Shaping a nanobody against an ATP synthase subunit

A phenylalanine, set in a strand among small aliphatic and polar neighbours, is the only aromatic residue at the site that concerns us. It belongs to an Actinomycetaceae protein containing the N-terminal domain of the ATP synthase F1 delta/epsilon subunit.

The target reads: MALQVSIVSRQAELFRGEATHVAIPTVTGSLGILPGRQPLLAAMQAGTVDLTLVGGGTRSIDVDEGFASVDEDEVTIVVDRQIGDQSE

The starting nanobody reads: EVQLVESGGGLVQPGGSLRLSCAASGRTEDLKFMGWFRQAPGQEREFVALIMLSSGVTDYSDSAKGRFTISRDNAKNTVYLQMNSLKPEDTGVYFCAAFRIVRARYTYWGQGTQVTVSS

Computed backbone of the complex, before any changes:
């Protein structure tokens, strides 16, 4: 079983791939996501998204504040890290 | 581009209720979440509630749990915040937000609606 993960910022895709585990930095601490999890929507604080990749290995992505959703093994993480000249 | 229009704010006594609405227009098909944030004078904008538009799954701040309910009407591209048991500390400008997964821009804000809870 694998999670389909997308991590995006205001202007760019930071990650797209498959993982066996994703840890996200919620306001109450790190929250682990495994395949088969019921739908989840969470507010994230600044911190590190840690991925355990399909095929082995790990990936860590530093993020500012954001939100995460999990539905049907699809993990979507939206963060407010600015890249390029886009403004809010 | 997406435009958000809030309505439903006002003056209410402690213990009262208000229902906020946020209508989204424009290119709304890529929106993933919608929700509410609020800002009291002299404070940073704080999270209140979010809803995932595809599944209806919600998340609430600790201050909103048990008193506020976010809901959606996808046919109208509108989300609602039902606020019950209002307290003076709920006073502030309530902003609607919408989030999409696209390269150019993924966060949209409304202009805000004032909620005042005072006797």

Every structure and effect here is a prediction, and none comes from a binding experiment. Numbering runs sequentially along each chain, without an antibody scheme. Each step makes substitutions in the incumbent, the best binder so far, and is judged against it. The starting design has no reliable placement on the target.

How would you rate arginine 103 to lysine with tyrosine 106 to arginine, both in CDR3 and without known contacts: positive, negative or null for predicted affinity? Null, most likely. The variant still finds no definite position, so there is no interface to interpret, and the starting design stays.

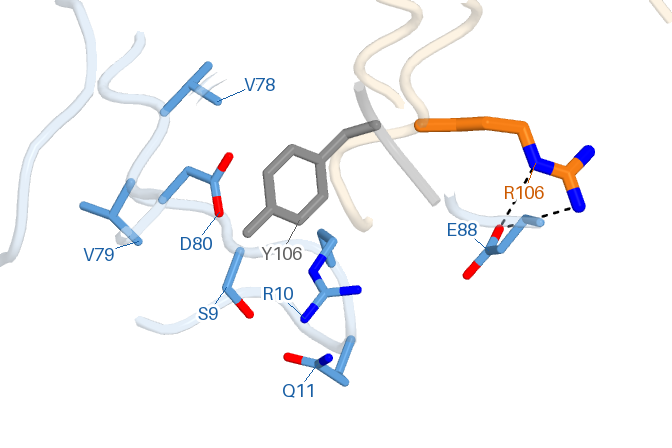
Tyrosine 106 to arginine near the target's Arg10 and Asp80, with the old side chain gray, the new one orange and target residues blue. Only one of the repeated predictions is pictured each time, with dashes for its possible hydrogen bonds; a bond that most other predictions lack is treated as absent in the text.

Is it true that arginine 105 to valine, at another CDR3 position with no established partner, would leave binding unaffected? No, predicted binding rises sharply, and this becomes the incumbent. The nanobody now docks convincingly. Its Val105 makes a backbone-to-backbone hydrogen bond with the target's Ser9 and nestles against Ser9, Arg10 and Val78. A compact, strand-favoring side chain probably lets the backbones meet, whereas arginine would bring bulk and a like charge up to the target's Arg10.

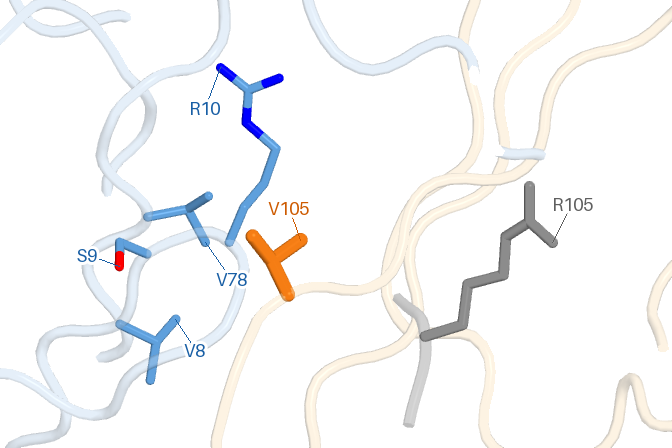
Arginine 105 to valine, with the designs superimposed, beside the target's Val8, Ser9, Arg10 and Val78.

In CDR2, Leu50 rests on the target's Leu41 and Phe67, while Thr58 only grazes Leu41. Does leucine 50 to serine with threonine 58 to asparagine weaken or strengthen binding? It weakens predicted binding, and the pair is dropped. Ser50 scarcely reaches either hydrophobic partner, Asn58 stays peripheral, and neighbouring contacts rearrange. Lost nonpolar cover at position 50 is the likelier cause, though neither substitution is tested alone.

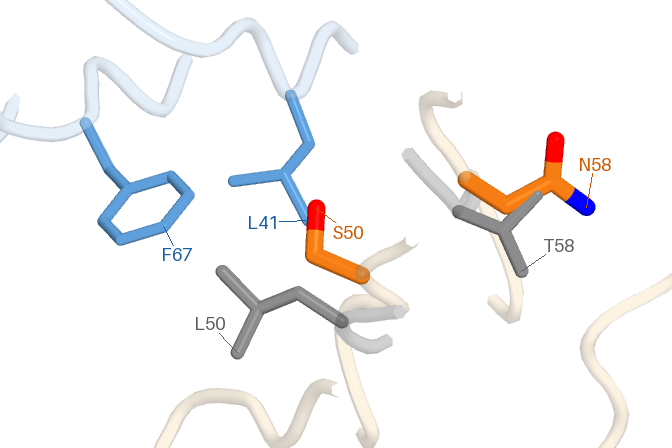
Leucine 50 to serine and threonine 58 to asparagine, with the target's Leu41 and Phe67.

The binder's Met52, also in CDR2, lies against the target's Ser69 and Asp71. Is methionine 52 to arginine positive, negative or null for predicted affinity? Strongly negative, most likely, so methionine stays. The variant has no dependable docking position. A positive charge near an aspartate looks reasonable, and the contacts do not explain the result in this incumbent.

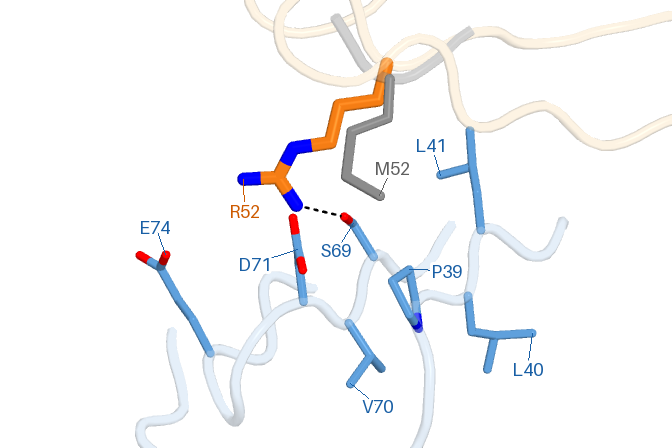
Methionine 52 to arginine, near the target's Ser69, Asp71 and Glu74.

Would alanine 104 to glycine, removing a CDR3 methyl group that meets the target's Ala12, leave binding unaffected? Yes, the prediction is essentially unchanged, and the incumbent stands. Gly104 just brushes the target's Val8, Ser9, Ala12 and Glu13, while the binder's Ile101 slips off Val78. The methyl group apparently contributes little.

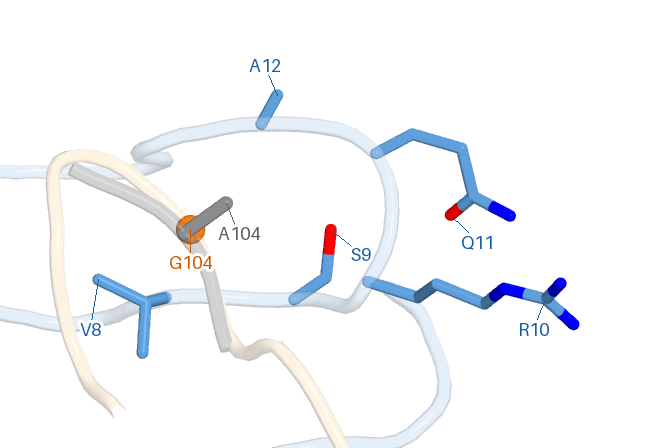
Alanine 104 to glycine, beside the target's stretch from Val8 to Ala12.

Val57 of CDR2 sits against the target's Pro39, Leu40 and Leu41. Does valine 57 to tyrosine weaken or strengthen binding? It greatly weakens predicted binding and is discarded. No trustworthy arrangement of the complex remains. We can infer that this nonpolar patch suits a small branched side chain and may have no room for a phenol ring.

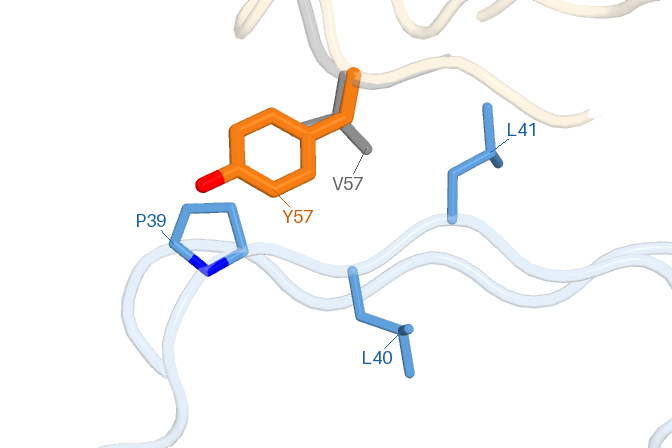
Valine 57 to tyrosine, with the target's Pro39, Leu40 and Leu41.

The nearby binder residue Ser55 also touches the target's Pro39. How does serine 55 to phenylalanine, combined with valine 57 to tyrosine, rate for predicted affinity? Strongly negative, most likely, and neither is kept. Placement is again uncertain. Tyr57 does that much by itself, so we learn only that Phe55 does not rescue it.

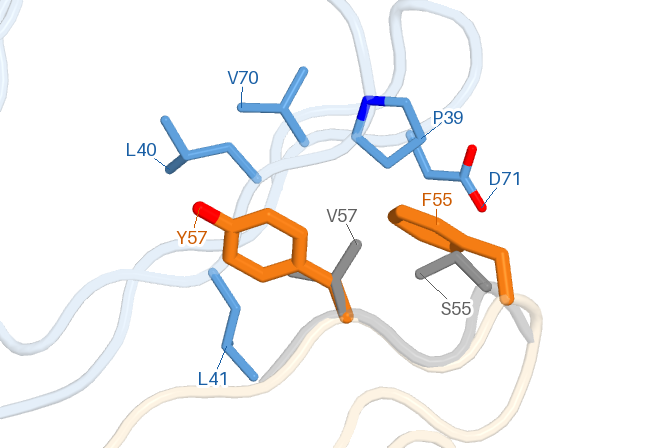
Serine 55 to phenylalanine and valine 57 to tyrosine, with the designs superimposed, near the target's Pro39, Leu41 and Asp71.

The binder's Leu50 and Val57 together cover the target's Pro39, Leu40, Leu41 and Phe67. Is it true that leucine 50 to phenylalanine with valine 57 to asparagine would make no difference? No, predicted binding drops steeply, and the incumbent remains. The nanobody loses its defined position. The ring may crowd the patch, or the polar amide may suit it poorly, and this pair cannot tell us which.

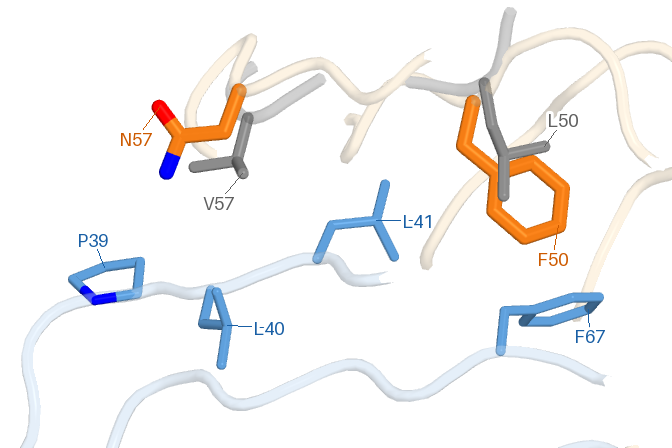
Leucine 50 to phenylalanine and valine 57 to asparagine, with the target's Pro39, Leu40, Leu41 and Phe67.

Ser54 of CDR2 hydrogen-bonds to the target's Asp71, and Thr58 skims Leu41. Does serine 54 to glycine with threonine 58 to proline weaken or strengthen binding? Neither; the prediction holds steady, and the pair is not adopted. Gly54 has no lasting contact and Pro58 remains marginal. The binder's Met52 shifts from Asp71 toward Pro39, and its Val57 leaves Leu41. The hydrogen bond seems dispensable, perhaps because water can satisfy the same groups.

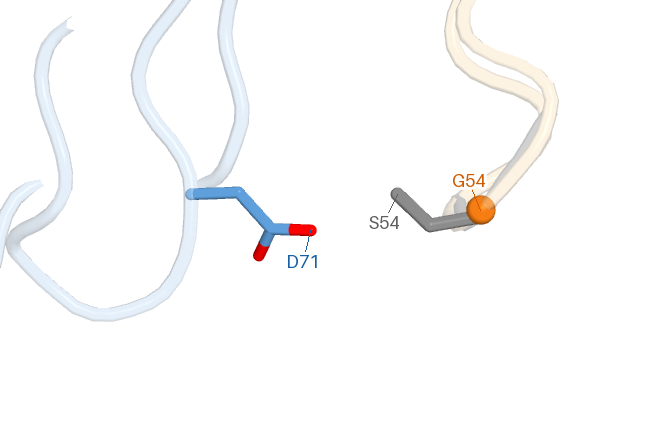
Serine 54 to glycine, beside the target's Asp71.

Phe99 in CDR3 leans on the target's Phe67. Would you call phenylalanine 99 to tyrosine positive, negative or null for predicted affinity? Positive, most likely, and it gives us a new incumbent. Tyr99 keeps the aromatic contact, while the binder's Asp59 leaves the target's Ala42 and its Ile101 leaves Thr76 and Val78. No new hydrogen bond to the target appears, so the contacts leave the gain unexplained.

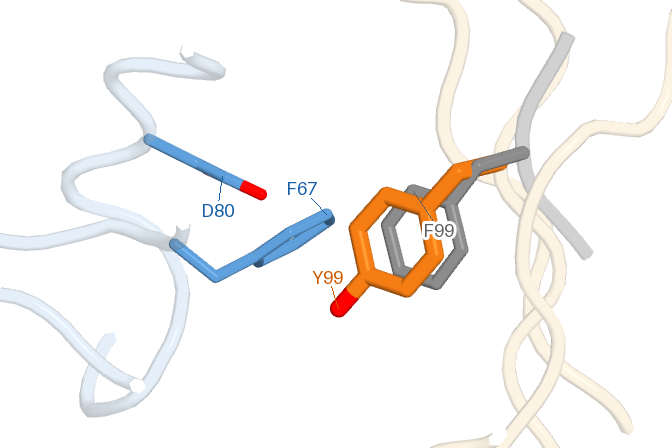
Phenylalanine 99 to tyrosine, with the target's Phe67 and Asp80.

Ile101 in CDR3 now rests on the target's Val8. Can isoleucine 101 to phenylalanine be made without affecting binding? No, predicted binding falls a long way, and isoleucine is retained. The complex no longer has a credible geometry. Both side chains are hydrophobic, so shape is the probable issue: a broad, rigid ring may not fit against the target's strands here.

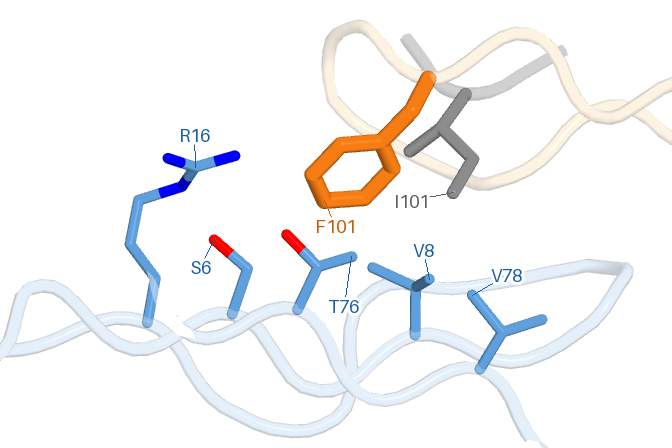
Isoleucine 101 to phenylalanine, near the target's Val8, Thr76 and Val78.

Thr107 of CDR3 makes only glancing contact with the target's Asp80. Does threonine 107 to leucine weaken or strengthen binding? Neither, by prediction, and the incumbent is unchanged. Leu107 finds no consistent partner, presumably because this polar edge offers little for a greasy side chain to cover.

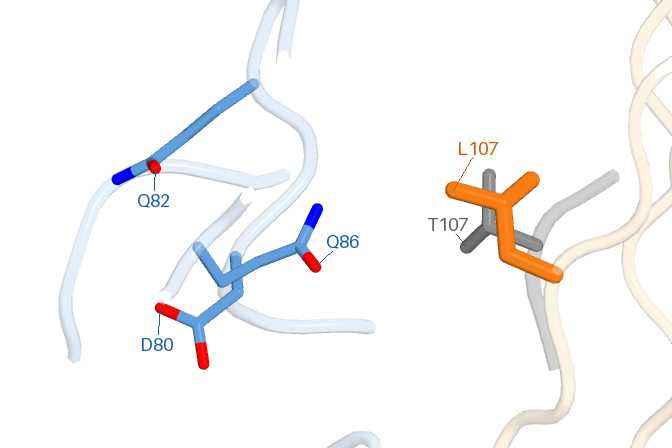
Threonine 107 to leucine, near the target's Asp80, Gln82 and Gln86.

The binder's Tyr99 meets the target's Phe67, and its Ala104 meets Ala12. Rate tyrosine 99 to phenylalanine with alanine 104 to tyrosine for predicted affinity: positive, negative or null? Negative, most likely, so both are set aside. Tyr104 still contacts Ala12, but the binder's Phe99 and Phe33 lose Phe67 as its Phe47 moves in. Undoing the earlier gain at position 99 could account for the decline, so we cannot pin it on Tyr104.

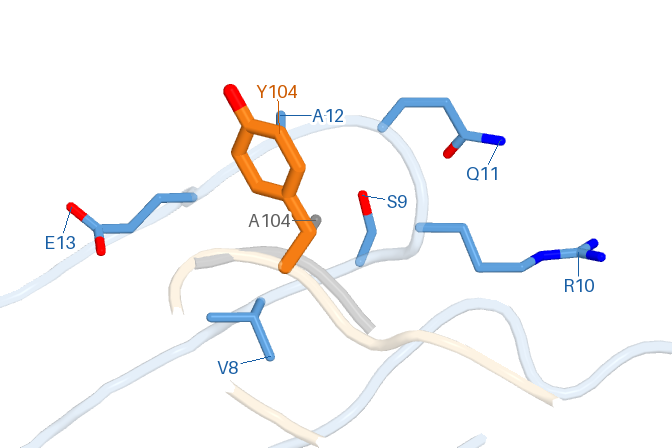
Alanine 104 to tyrosine, beside the target's stretch from Val8 to Glu13.

The binder's Val105 contacts the target's Val8, Ser9, Arg10 and Val78, while its Thr107 lies at the fringe by Asp80. Is it true that valine 105 to asparagine with threonine 107 to serine would leave binding unaffected? No, predicted binding drops heavily, and the pair is rejected. Yet Asn105 keeps the backbone bond to Ser9 and, though it loses Val8, adds a hydrogen bond to the target's Val79 backbone. Ser107 bonds to Arg10 too. Plausibly these bonds cannot repay the cost of burying a polar amide where valine fitted, although the two substitutions are not separated.

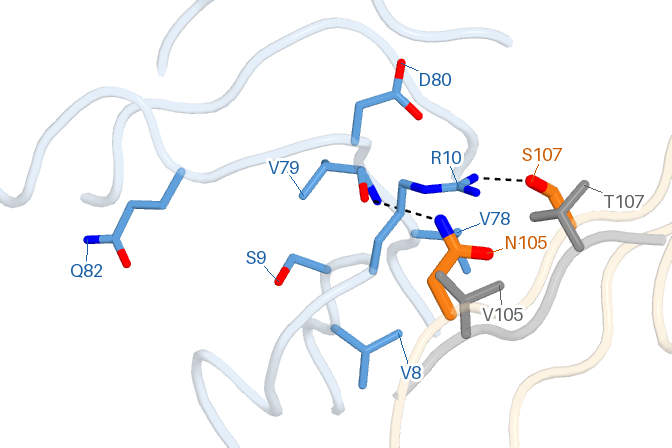
Valine 105 to asparagine and threonine 107 to serine, near the target's Ser9, Arg10, Val78 and Val79.

With the binder's Ala104 on the target's Ala12 and its Thr107 still just reaching Asp80, does alanine 104 to isoleucine with threonine 107 to serine weaken or strengthen binding? It strengthens predicted binding, and both enter the incumbent. Ile104 spans the target's Ala12 and Arg10, Ser107 lightly touches Arg10, and the binder's Tyr99 comes off Phe67. Broader nonpolar contact at position 104 is a plausible reason, though the credit belongs to the pair. Serine's presence here also points to Asn105 as the trouble in the previous step.

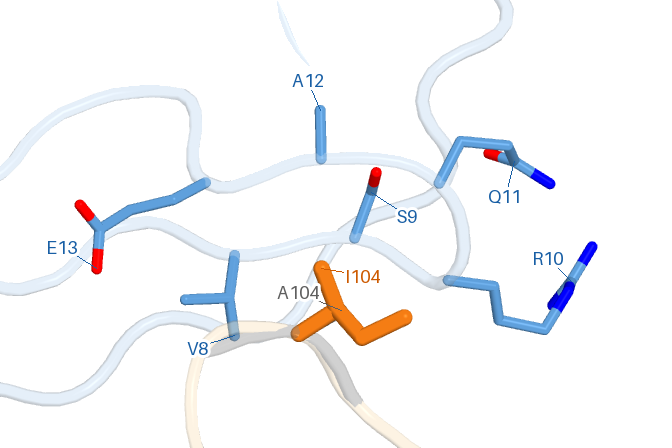
Alanine 104 to isoleucine, with the target's Arg10, Ala12 and their neighbours.

The binder's Met52 still lies on the target's Ser69 and Asp71, and its Ser107 grazes Arg10. Is methionine 52 to arginine with serine 107 to glutamate positive, negative or null for predicted affinity? Positive, most likely, and both are carried forward. Arg52 hydrogen-bonds to the target's Ser69, lies against Asp71 and forms a salt bridge with Glu74. Glu107 settles against the oppositely charged Arg10, without a modelled salt bridge. The binder's Tyr99 regains Phe67, while its Lys32 leaves Thr76 and its Ser54 loses the bond to Asp71. The same arginine fared very badly earlier, so its value apparently depends on context, perhaps on Glu107 or on the intervening CDR3 substitutions.

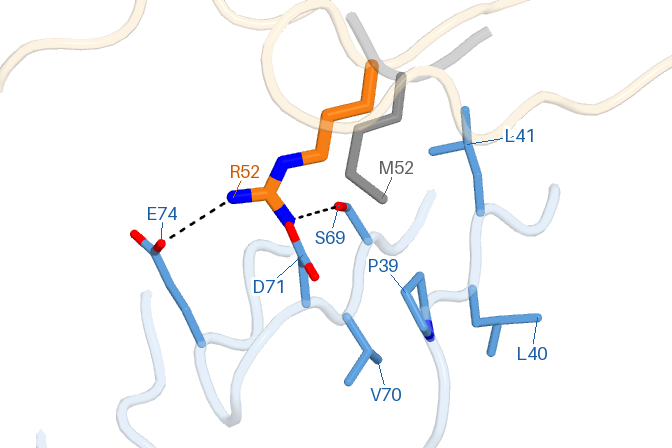
Methionine 52 to arginine, with the target's Ser69, Asp71 and Glu74.

This incumbent is the best design overall, with a confidently modelled interface and far better predicted binding than the start. It carries Arg52, Tyr99, Ile104, Val105 and Glu107.

Its sequence is: EVQLVESGGGLVQPGGSLRLSCAASGRTEDLKFMGWFRQAPGQEREFVALIRLSSGVTDYSDSAKGRFTISRDNAKNTVYLQMNSLKPEDTGVYFCAAYRIVRIVYEYWGQGTQVTVSS

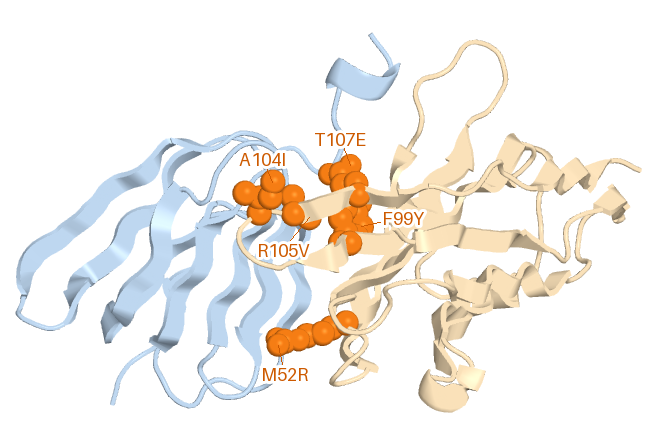
The whole final complex, with the target pale blue, the binder pale orange and side chains that differ from the start as orange spheres.

So what does this target want? The predictions favor valine at binder position 105, pairing its backbone with the target's Ser9 and fitting against Arg10 and Val78, with isoleucine at 104 alongside. They favor hydrophobic cover for the target's patch of Pro39, Leu40, Leu41 and Phe67, supplied by the binder's Phe33, Leu50, Val57 and Tyr99, while its Asp59 bonds to the target's Ala43 backbone. At the edges they favor complementary charges, Arg52 toward the target's Glu74 and Glu107 toward Arg10, though only as a pair in the improved design.

The predictions argue against aromatic rings at binder positions 57 and 101 and arginine at 105. Less firmly, since these come in pairs, they discourage polar replacements at 50, 57 and 105 and a ring at 50. Extra hydrogen bonds appear to be a poor trade for well-fitted nonpolar contact.